# Designing a nanobody against a DUF3710 domain-containing protein

The target is a DUF3710 domain-containing protein from a Pseudonocardiales bacterium.

Target sequence: MFGRRRRQRHELVDGAFLDEEPAGGDEIRGEDAALVEGPYDAADAPVDDRPRLDLGSLRLLVPEGAQLQVEVDRGGPVRAVHLVVPQGQITVTAYAAPRSGGLWAAVARELAGQLRSDGARIGLHAGEWGREISAVTPDAVLRFLGVDGPRWMLRGVAAGSQAQADALAEALRDVVRATVVVRGPDPLPVRSALPLQLPEPLAEQLEQAAPQAKQGARAQPVARITQRGRRPGTARP

Starting nanobody, numbered sequentially along the chain: DVQLQASGGGSVQAGGSLRLSCVASQNVGPFFIMGWYRQVPGSQRERVALILAFRTFLAGSVEGRFTISRDNAKNSIYLQMNNLKPEDSAVYYCRAFDLGSYWGQGTQVTVSS

Co-folded model of the target and the binder:
Amino acid sequence: MFGRRRRQRHELVDGAFLDEEPAGGDEIRGEDAALVEGPYDAADAPVDDRPRLDLGSLRLLVPEGAQLQVEVDRGGPVRAVHLVVPQGQITVTAYAAPRSGGLWAAVARELAGQLRSDGARIGLHAGEWGREISAVTPDAVLRFLGVDGPRWMLRGVAAGSQAQADALAEALRDVVRATVVVRGPDPLPVRSALPLQLPEPLAEQLEQAAPQAKQGARAQPVARITQRGRRPGTARP
Amino acid sequence: DVQLQASGGGSVQAGGSLRLSCVASQNVGPFFIMGWYRQVPGSQRERVALILAFRTFLAGSVEGRFTISRDNAKNSIYLQMNNLKPEDSAVYYCRAFDLGSYWGQGTQVTVSS
Repeated sequence: MFGRRRRQRHELVDGAFLDEEPAGGDEIRGEDAALVEGPYDAADAPVDDRPRLDLGSLRLLVPEGAQLQVEVDRGGPVRAVHLVVPQGQITVTAYAAPRSGGLWAAVARELAGQLRSDGARIGLHAGEWGREISAVTPDAVLRFLGVDGPRWMLRGVAAGSQAQADALAEALRDVVRATVVVRGPDPLPVRSALPLQLPEPLAEQLEQAAPQAKQGARAQPVARITQRGRRPGTARP
Repeated sequence: DVQLQASGGGSVQAGGSLRLSCVASQNVGPFFIMGWYRQVPGSQRERVALILAFRTFLAGSVEGRFTISRDNAKNSIYLQMNNLKPEDSAVYYCRAFDLGSYWGQGTQVTVSS
């Protein structure tokens, strides 16, 4: 069961007339009552025609104006996808999780303890899906959140400046809320990342643009890809 | 569990260079905080360098002399140590930090005057 928030409905009701309103309505609130926010398991994802980028284990709705950065292993699979937004950088990762749930709570507790032992200044926040963690280091503010789902846990991490920390956290929640997780049937060790794949057109674009990183003398293979008619700069490491 | 293997320590004269390597046993994720710490006997471990996705941080005492880098294809980070000084002598540990915290075994660096 996902820990989604439900809206208060009492602001829309005139208490003096509840019993006298037309039956056509349990009010005109079907949109609100039917609205289920994510993140979604693939089995429960709405058919909403939103243009999510299909990355195999994740379907991401890329925010307007965001730049997509892809980490790939040499000749290998996609390692990670990052969203560069005006507020900072966002990464979401799905992990294999037990059917019993509770993985994010355990991970968050361990993470908070480890950050404290490293001397980071942390904050603990109640979020819409559970505990969120902020960490302040001399060079960045980090925000962590997680969502337990069926046999998966979706973790979001954002990094940015302290001045934009609140906006960054909200941007992170917006990305997570729109995300669909595709666990698949294959057994995987708990806490292992679910595999990512690029859509074939983007994979071909990356192969044509990427230098030969296999030789090890080059920079890390990080490419910039946009899924809409925007053209990234030359994607060279 | 992620396991870290640090290597590349050794003995060198002051002014010399060494390169430390730290290899993770599996893909440690995209926002994995990795870094190098060092410890002189009787003291607490001190942070030397961190790498966080695309950003790096260096302790003031090593800035301009040390460089941290990452090779994601090899699940590795490196510490290039140039212009070494006797006060850089310590056991150096790598650390990876994502869903949990993992420490490598130390590698000894000894800088003779």

All structures and binding effects described here are computed estimates, and none has been tested experimentally.

## The CDR3 and CDR2 loops

What does L99I+S101N, in the binder's CDR3, do to the starting design? The pair is predicted to be neutral, so the starting design remains the running best. One mutation moves a hydrophobic side chain's branch point, and the other swaps a hydroxyl for an amide. Neither design settles reliably on the target, leaving no trustworthy contacts to compare.

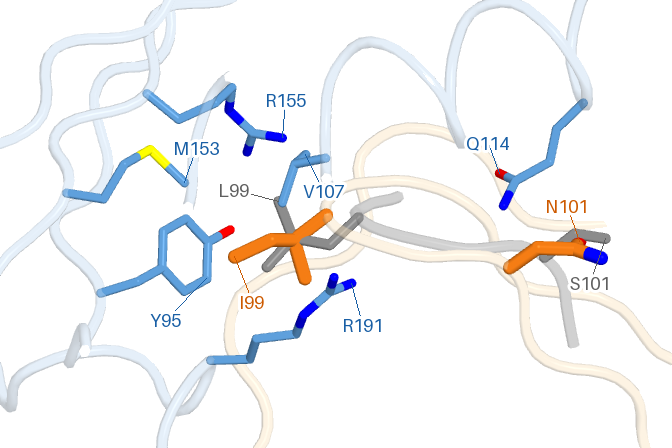
L99I+S101N near target Tyr95, Val107, Gln114 and Arg191, with old side chains in gray, new ones in orange and target residues in blue. Here and below, any dashes link polar atoms that lie close in one sampled model; some don't hold up in repeat predictions, and the text doesn't count them.

How does F54L in CDR2 fare? This variant is expected to be a stronger binder and becomes the running best. With phenylalanine the binding position was uncertain, whereas binder Leu54 rests against target Gln69 and His82. A smaller, more flexible hydrophobic side chain may fit between these strand residues more easily than a rigid ring.

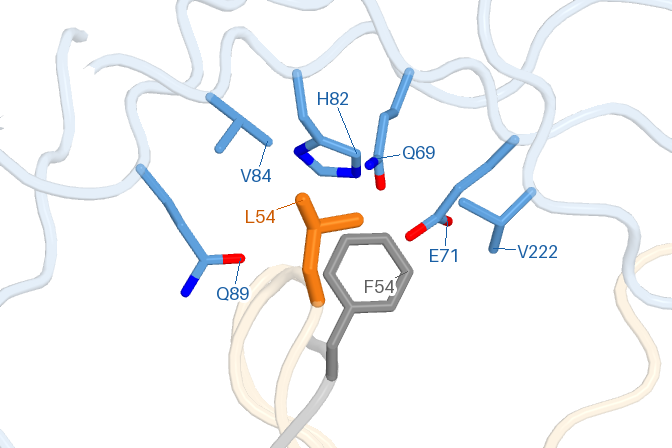
F54L with target Gln69, Glu71, His82, Val84 and Gln89.

What happens when F57S in CDR2 and G100D in CDR3 are added together? F57S+G100D is predicted to be beneficial, and both mutations are carried forward. Binder Phe57 simply lay against target Asp139, while Ser57 keeps that contact and adds a hydrogen bond. Binder Gly100 only grazed target Gln114, but Asp100 forms a salt bridge with target Arg191, despite the like charge of target Glu110 nearby.

Elsewhere, binder Phe32 gains contact with target Leu142, and binder Arg95 hydrogen-bonds to target Gln114. Both mutations give a charged target residue a suitable partner, so either could account for the gain.

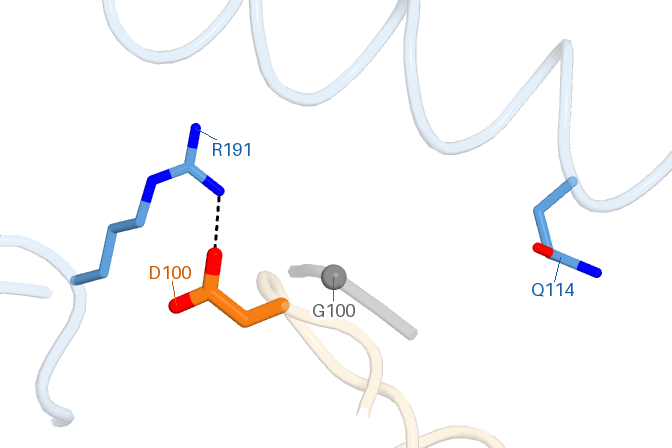
G100D with target Gln114 and Arg191.

## Hydrophobic contacts across the three loops

What is the effect of F32W+L58Y, in CDR1 and CDR2? The variant is a far poorer predicted binder and is set aside. Binder Phe32 had nestled against target Leu142, Phe144 and Val157, while binder Leu58 just brushed target Asp139. With both side chains enlarged, the model no longer places the nanobody with confidence. Crowding is possible, but neither mutation can be singled out.

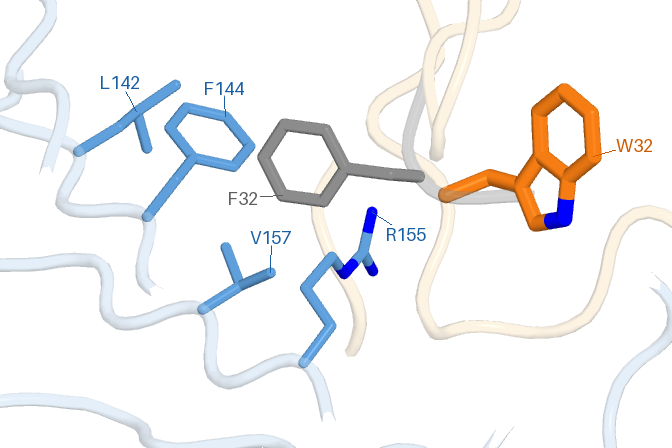
F32W with target Leu142, Phe144, Arg155 and Val157.

How does L99F+D100A in CDR3 compare with the running best? It is expected to be a weaker binder and is not kept. Binder Phe99 touches the same target residues as Leu99 did: Tyr95, Val107, Met153 and Arg191. Binder Ala100 has no lasting contact, so the salt bridge to target Arg191 disappears along with the possible repulsion from target Glu110. Binder Arg95 also loses its hydrogen bond to target Gln114. The missing polar contacts are a plausible cause, though the phenylalanine may contribute.

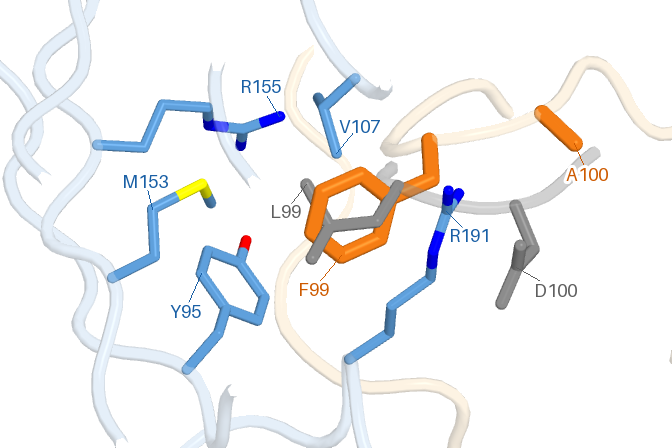
L99F+D100A with target Tyr95, Val107, Met153, Arg155 and Arg191.

## CDR1 and its neighbors

What follows from V28Q+S101D, in CDR1 and CDR3? This pair yields a better predicted binder, which takes over as the running best. Binder Gln28, like the valine before it, only skims target Arg79. Binder Ser101 had no consistent partner, and Asp101 lightly touches target Gln114. Binder Pro30 gains contact with target Ala193, while binder Asn72 loses contact with target Arg79. Polar side chains may suit these lightly engaged positions, but such small changes do not clearly explain the result.

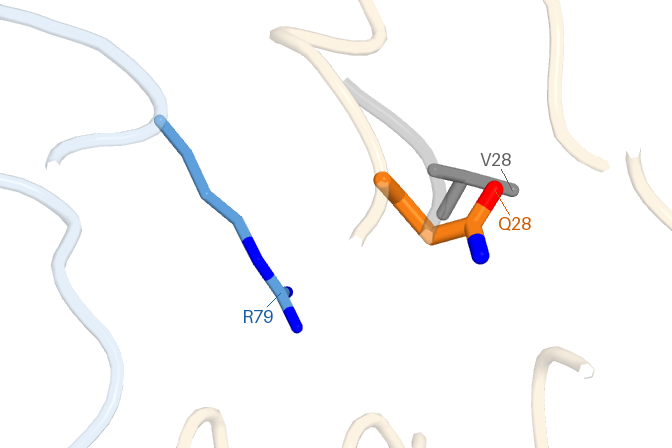
V28Q beside target Arg79.

What if F32W is paired with L54P in CDR2? F32W+L54P is predicted to be deleterious, and the running best stands. Binder Trp32 retains target Phe144 but trades Leu142 and Val157 for Leu115. Where binder Leu54 reached target Gln69, His82 and Gln89, Pro54 reaches only Gln89. Binder Pro30 also parts from target Ala193. Proline is short and constrains the backbone, which could cost CDR2 its fit, although the displaced ring at binder position 32 may matter too.

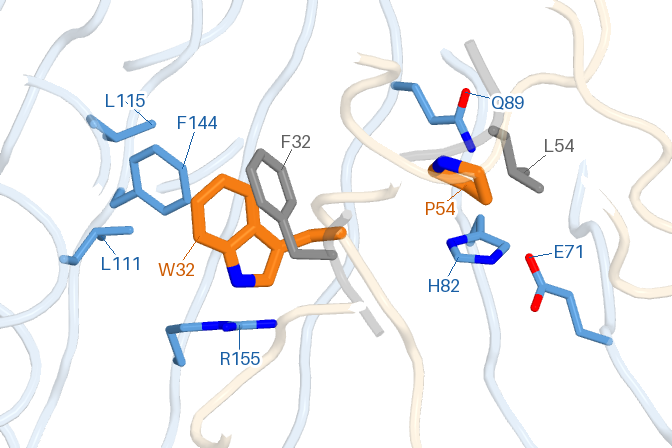
F32W+L54P with target His82, Gln89, Leu111, Leu115 and Phe144.

How does CDR1 respond to Q28W+P30W? No real change in binding is predicted, and the mutations are not adopted. Binder Trp28 makes only the glancing contact with target Arg79 that Gln28 made. Binder Pro30 lay against target Arg79 and Ala193, whereas Trp30 meets Ala80, His82 and Thr91. The nanobody shifts, separating binder Leu54 from target Gln69 and binder Asp98 from target Tyr95. The new packing seems to be offset by these losses.

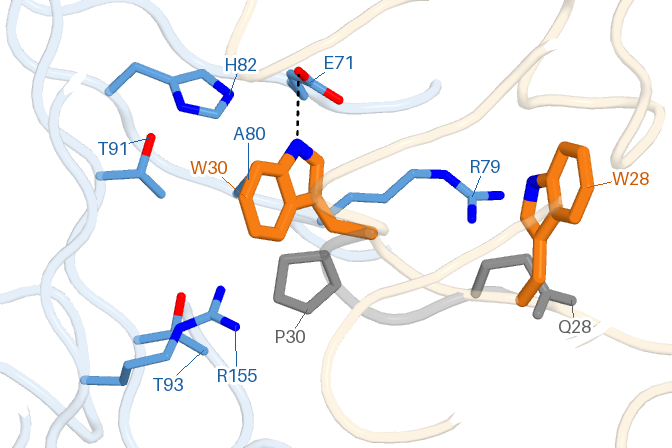
Q28W+P30W with target Arg79, Ala80, His82 and Thr91.

What comes of P30Q+L99W, in CDR1 and CDR3? A much weaker binder is expected, so the variant is dropped. Binder Pro30 had touched target Arg79 and Ala193, and binder Leu99 had sat among target Tyr95, Val107, Met153 and Arg191. The variant has no dependable binding position. Tryptophan may be too large for the leucine's site, or glutamine may loosen CDR1, and the two effects cannot be separated.

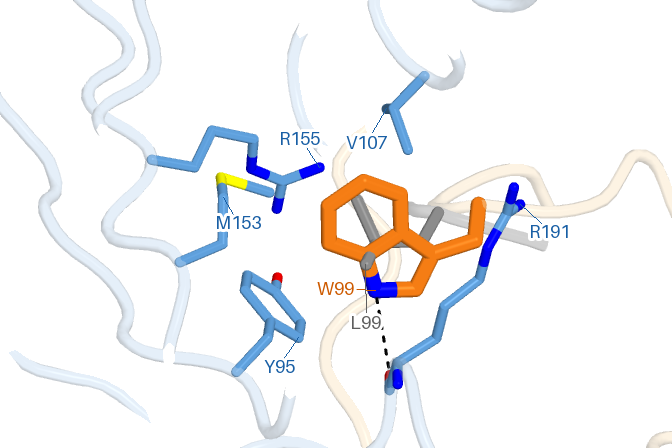
L99W with target Tyr95, Val107, Met153, Arg155 and Arg191.

## CDR2 and the target's strands

Where does L58W+F97Y, in CDR2 and CDR3, leave the design? It is expected to bind about as well as the running best, which stays in place. Binder Leu58 scarcely met target Asp139, while Trp58 spreads over target Asp118, Gly119, Ala120, Thr137 and Pro138, with a backbone hydrogen bond to Asp139. Binder Tyr97 keeps the phenylalanine's contacts with target Leu111 and Gln114.

As the nanobody repositions, binder Arg47 exchanges a salt bridge with target Asp139 for a hydrogen bond to the target Asp118 backbone. Binder Asn72 gains a hydrogen bond to target Glu71, but binder Asn75 loses one to target Arg79, and binder Ser57 no longer rests on target Asp139. Gains and losses apparently cancel.

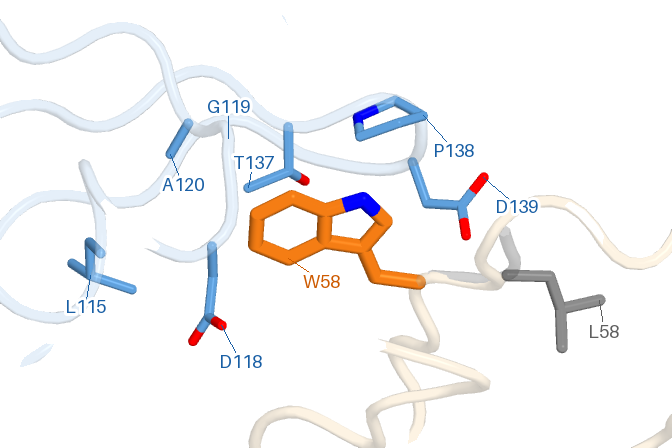
L58W with target Asp118, Gly119, Ala120, Thr137, Pro138 and Asp139, the old binder laid onto the new pose.

What does A53L alone do in CDR2? The mutation is predicted to be beneficial and joins the running best. Binder Ala53 hardly reached target Gln89, whereas Leu53 fits against target Gln89, Val157, Ala158 and Ala159. The longer side chain probably covers a largely nonpolar surface that alanine left open.

The binding position moves as well. Binder Phe32 leaves target Leu142 and picks up Leu111 and Leu115, binder Pro30 leaves target Ala193, and binder Tyr37 loses a hydrogen bond to target Asp118.

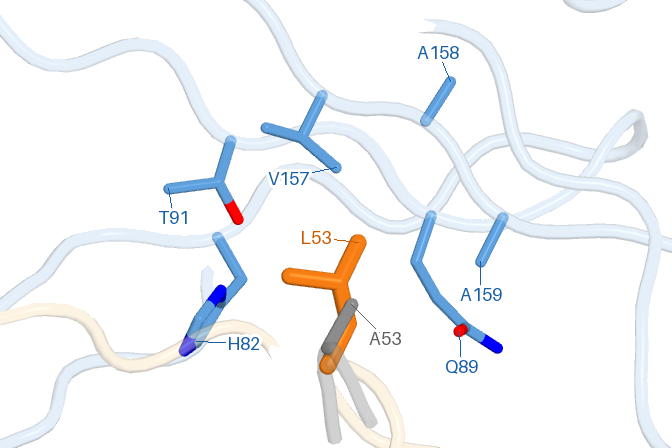
A53L with target Gln89, Val157, Ala158 and Ala159.

## CDR1 and CDR2 side by side

How does F32W fare now, alongside I33L in CDR1? F32W+I33L is expected to be a stronger binder, and both mutations are retained. Binder Phe32 touched target Leu111, Leu115 and Phe144. After another shift of the nanobody, Trp32 lies on target Leu142, Phe144 and Val157. Binder Ile33 grazed target Leu115, and Leu33 has no persistent contact. Binder Asp98 gives up a hydrogen bond to target Tyr95 and a salt bridge with target Arg155.

The broad indole ring may suit this hydrophobic patch. Since F32W also appeared in two poorer predicted binders, its value probably depends on the accompanying residues, such as binder Leu33 or Leu53.

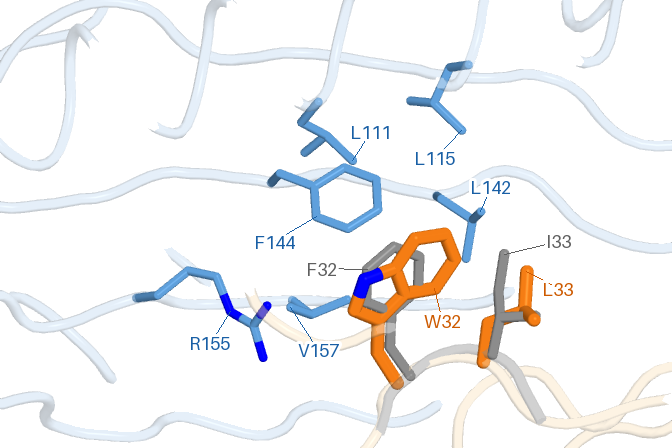
F32W+I33L with target Leu111, Leu115, Leu142, Phe144 and Val157.

What is the result of P30L+L54P, in CDR1 and CDR2? The combination is predicted to be strongly deleterious and is discarded. Binder Leu30 touches target Thr91 in place of Pro30's partners, target Ala80 and Thr93. Binder Pro54 again keeps target Gln89 but loses Gln69 and His82.

Binder Trp32 gains target Leu111, yet binder Leu53 separates from target Gln89 and binder Asn75 from target Arg79. Binder Arg70 also approaches the like-charged target Arg79. The repeated loss of contacts suggests that proline fits binder position 54 poorly, though L54P is never tested alone.

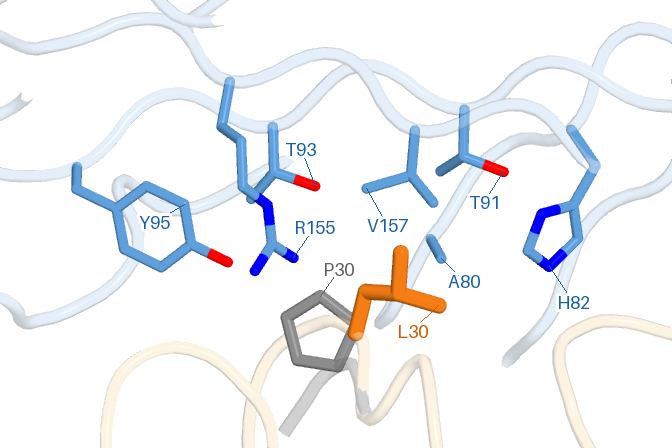
P30L with target Ala80, His82, Thr91 and Thr93.

And what about P30A+L52M, in the same two loops? The prediction is neutral, leaving the running best unchanged. Binder Ala30 gives up the proline's packing against target Ala80 and Thr93 for faint contacts with target Arg79, Tyr95 and Arg155. Binder Leu52 lightly touched target Gln89, Thr137, Ala140, Leu142 and Ala159, while Met52 settles on Leu142. Binder Asn75 gains a hydrogen bond to target Arg79. These gains may compensate for looser packing in CDR1.

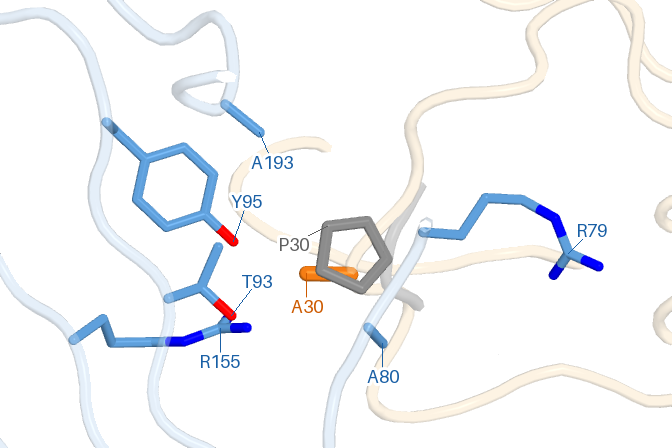
P30A with target Arg79, Ala80, Thr93, Tyr95 and Arg155.

## The whole interface

The best design overall carries V28Q+F32W+I33L+A53L+F54L+F57S+G100D+S101D. It is a far better predicted binder than the starting nanobody, and its interface is modeled with confidence.

Final sequence: DVQLQASGGGSVQAGGSLRLSCVASQNQGPFWLMGWYRQVPGSQRERVALILLLRTSLAGSVEGRFTISRDNAKNSIYLQMNNLKPEDSAVYYCRAFDLDDYWGQGTQVTVSS

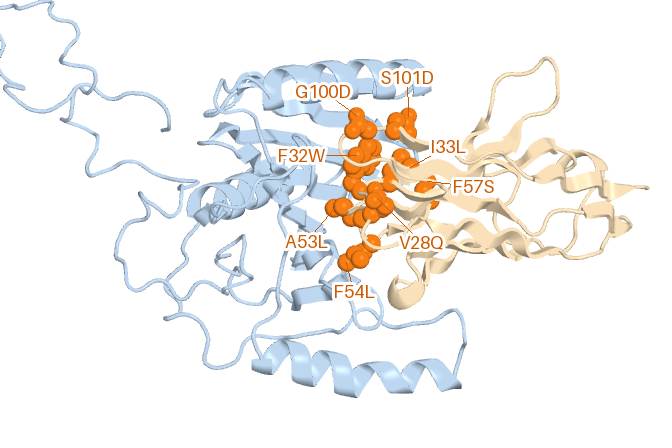
The final complex, with the target in pale blue, the binder in pale orange and side chains that differ from the start as orange spheres.

What does this target want from a binder? The predictions favor hydrophobic side chains against its strands. Single mutations give the clearest support to binder Leu53, on target Val157 through Ala159, and binder Leu54, on target Gln69, His82 and Gln89. An aromatic ring at binder position 32 covers target Leu142, Phe144 and Val157, with tryptophan favored only in the setting that includes Leu33 and Leu53. In CDR3, binder Leu99 sits by target Tyr95, Val107 and Met153, and binder Phe97 meets the helix at target Leu111 and Gln114.

Around these contacts, the models favor matched polar groups. Binder Asp100 pairs with target Arg191, binder Arg95 with target Asp118, and framework Arg70 of the binder with target Glu71. Binder Ser57 and Asp101 hydrogen-bond to target Asp139 and Gln114, respectively.

The predictions argue against proline at binder position 54, aromatic rings at 99, glutamine or leucine at 30, and losing the acid at 100, although each was tried only with another mutation. Extra bulk at binder positions 28, 30 and 58 brings no predicted gain in the combinations tried, even where it enlarges the contact.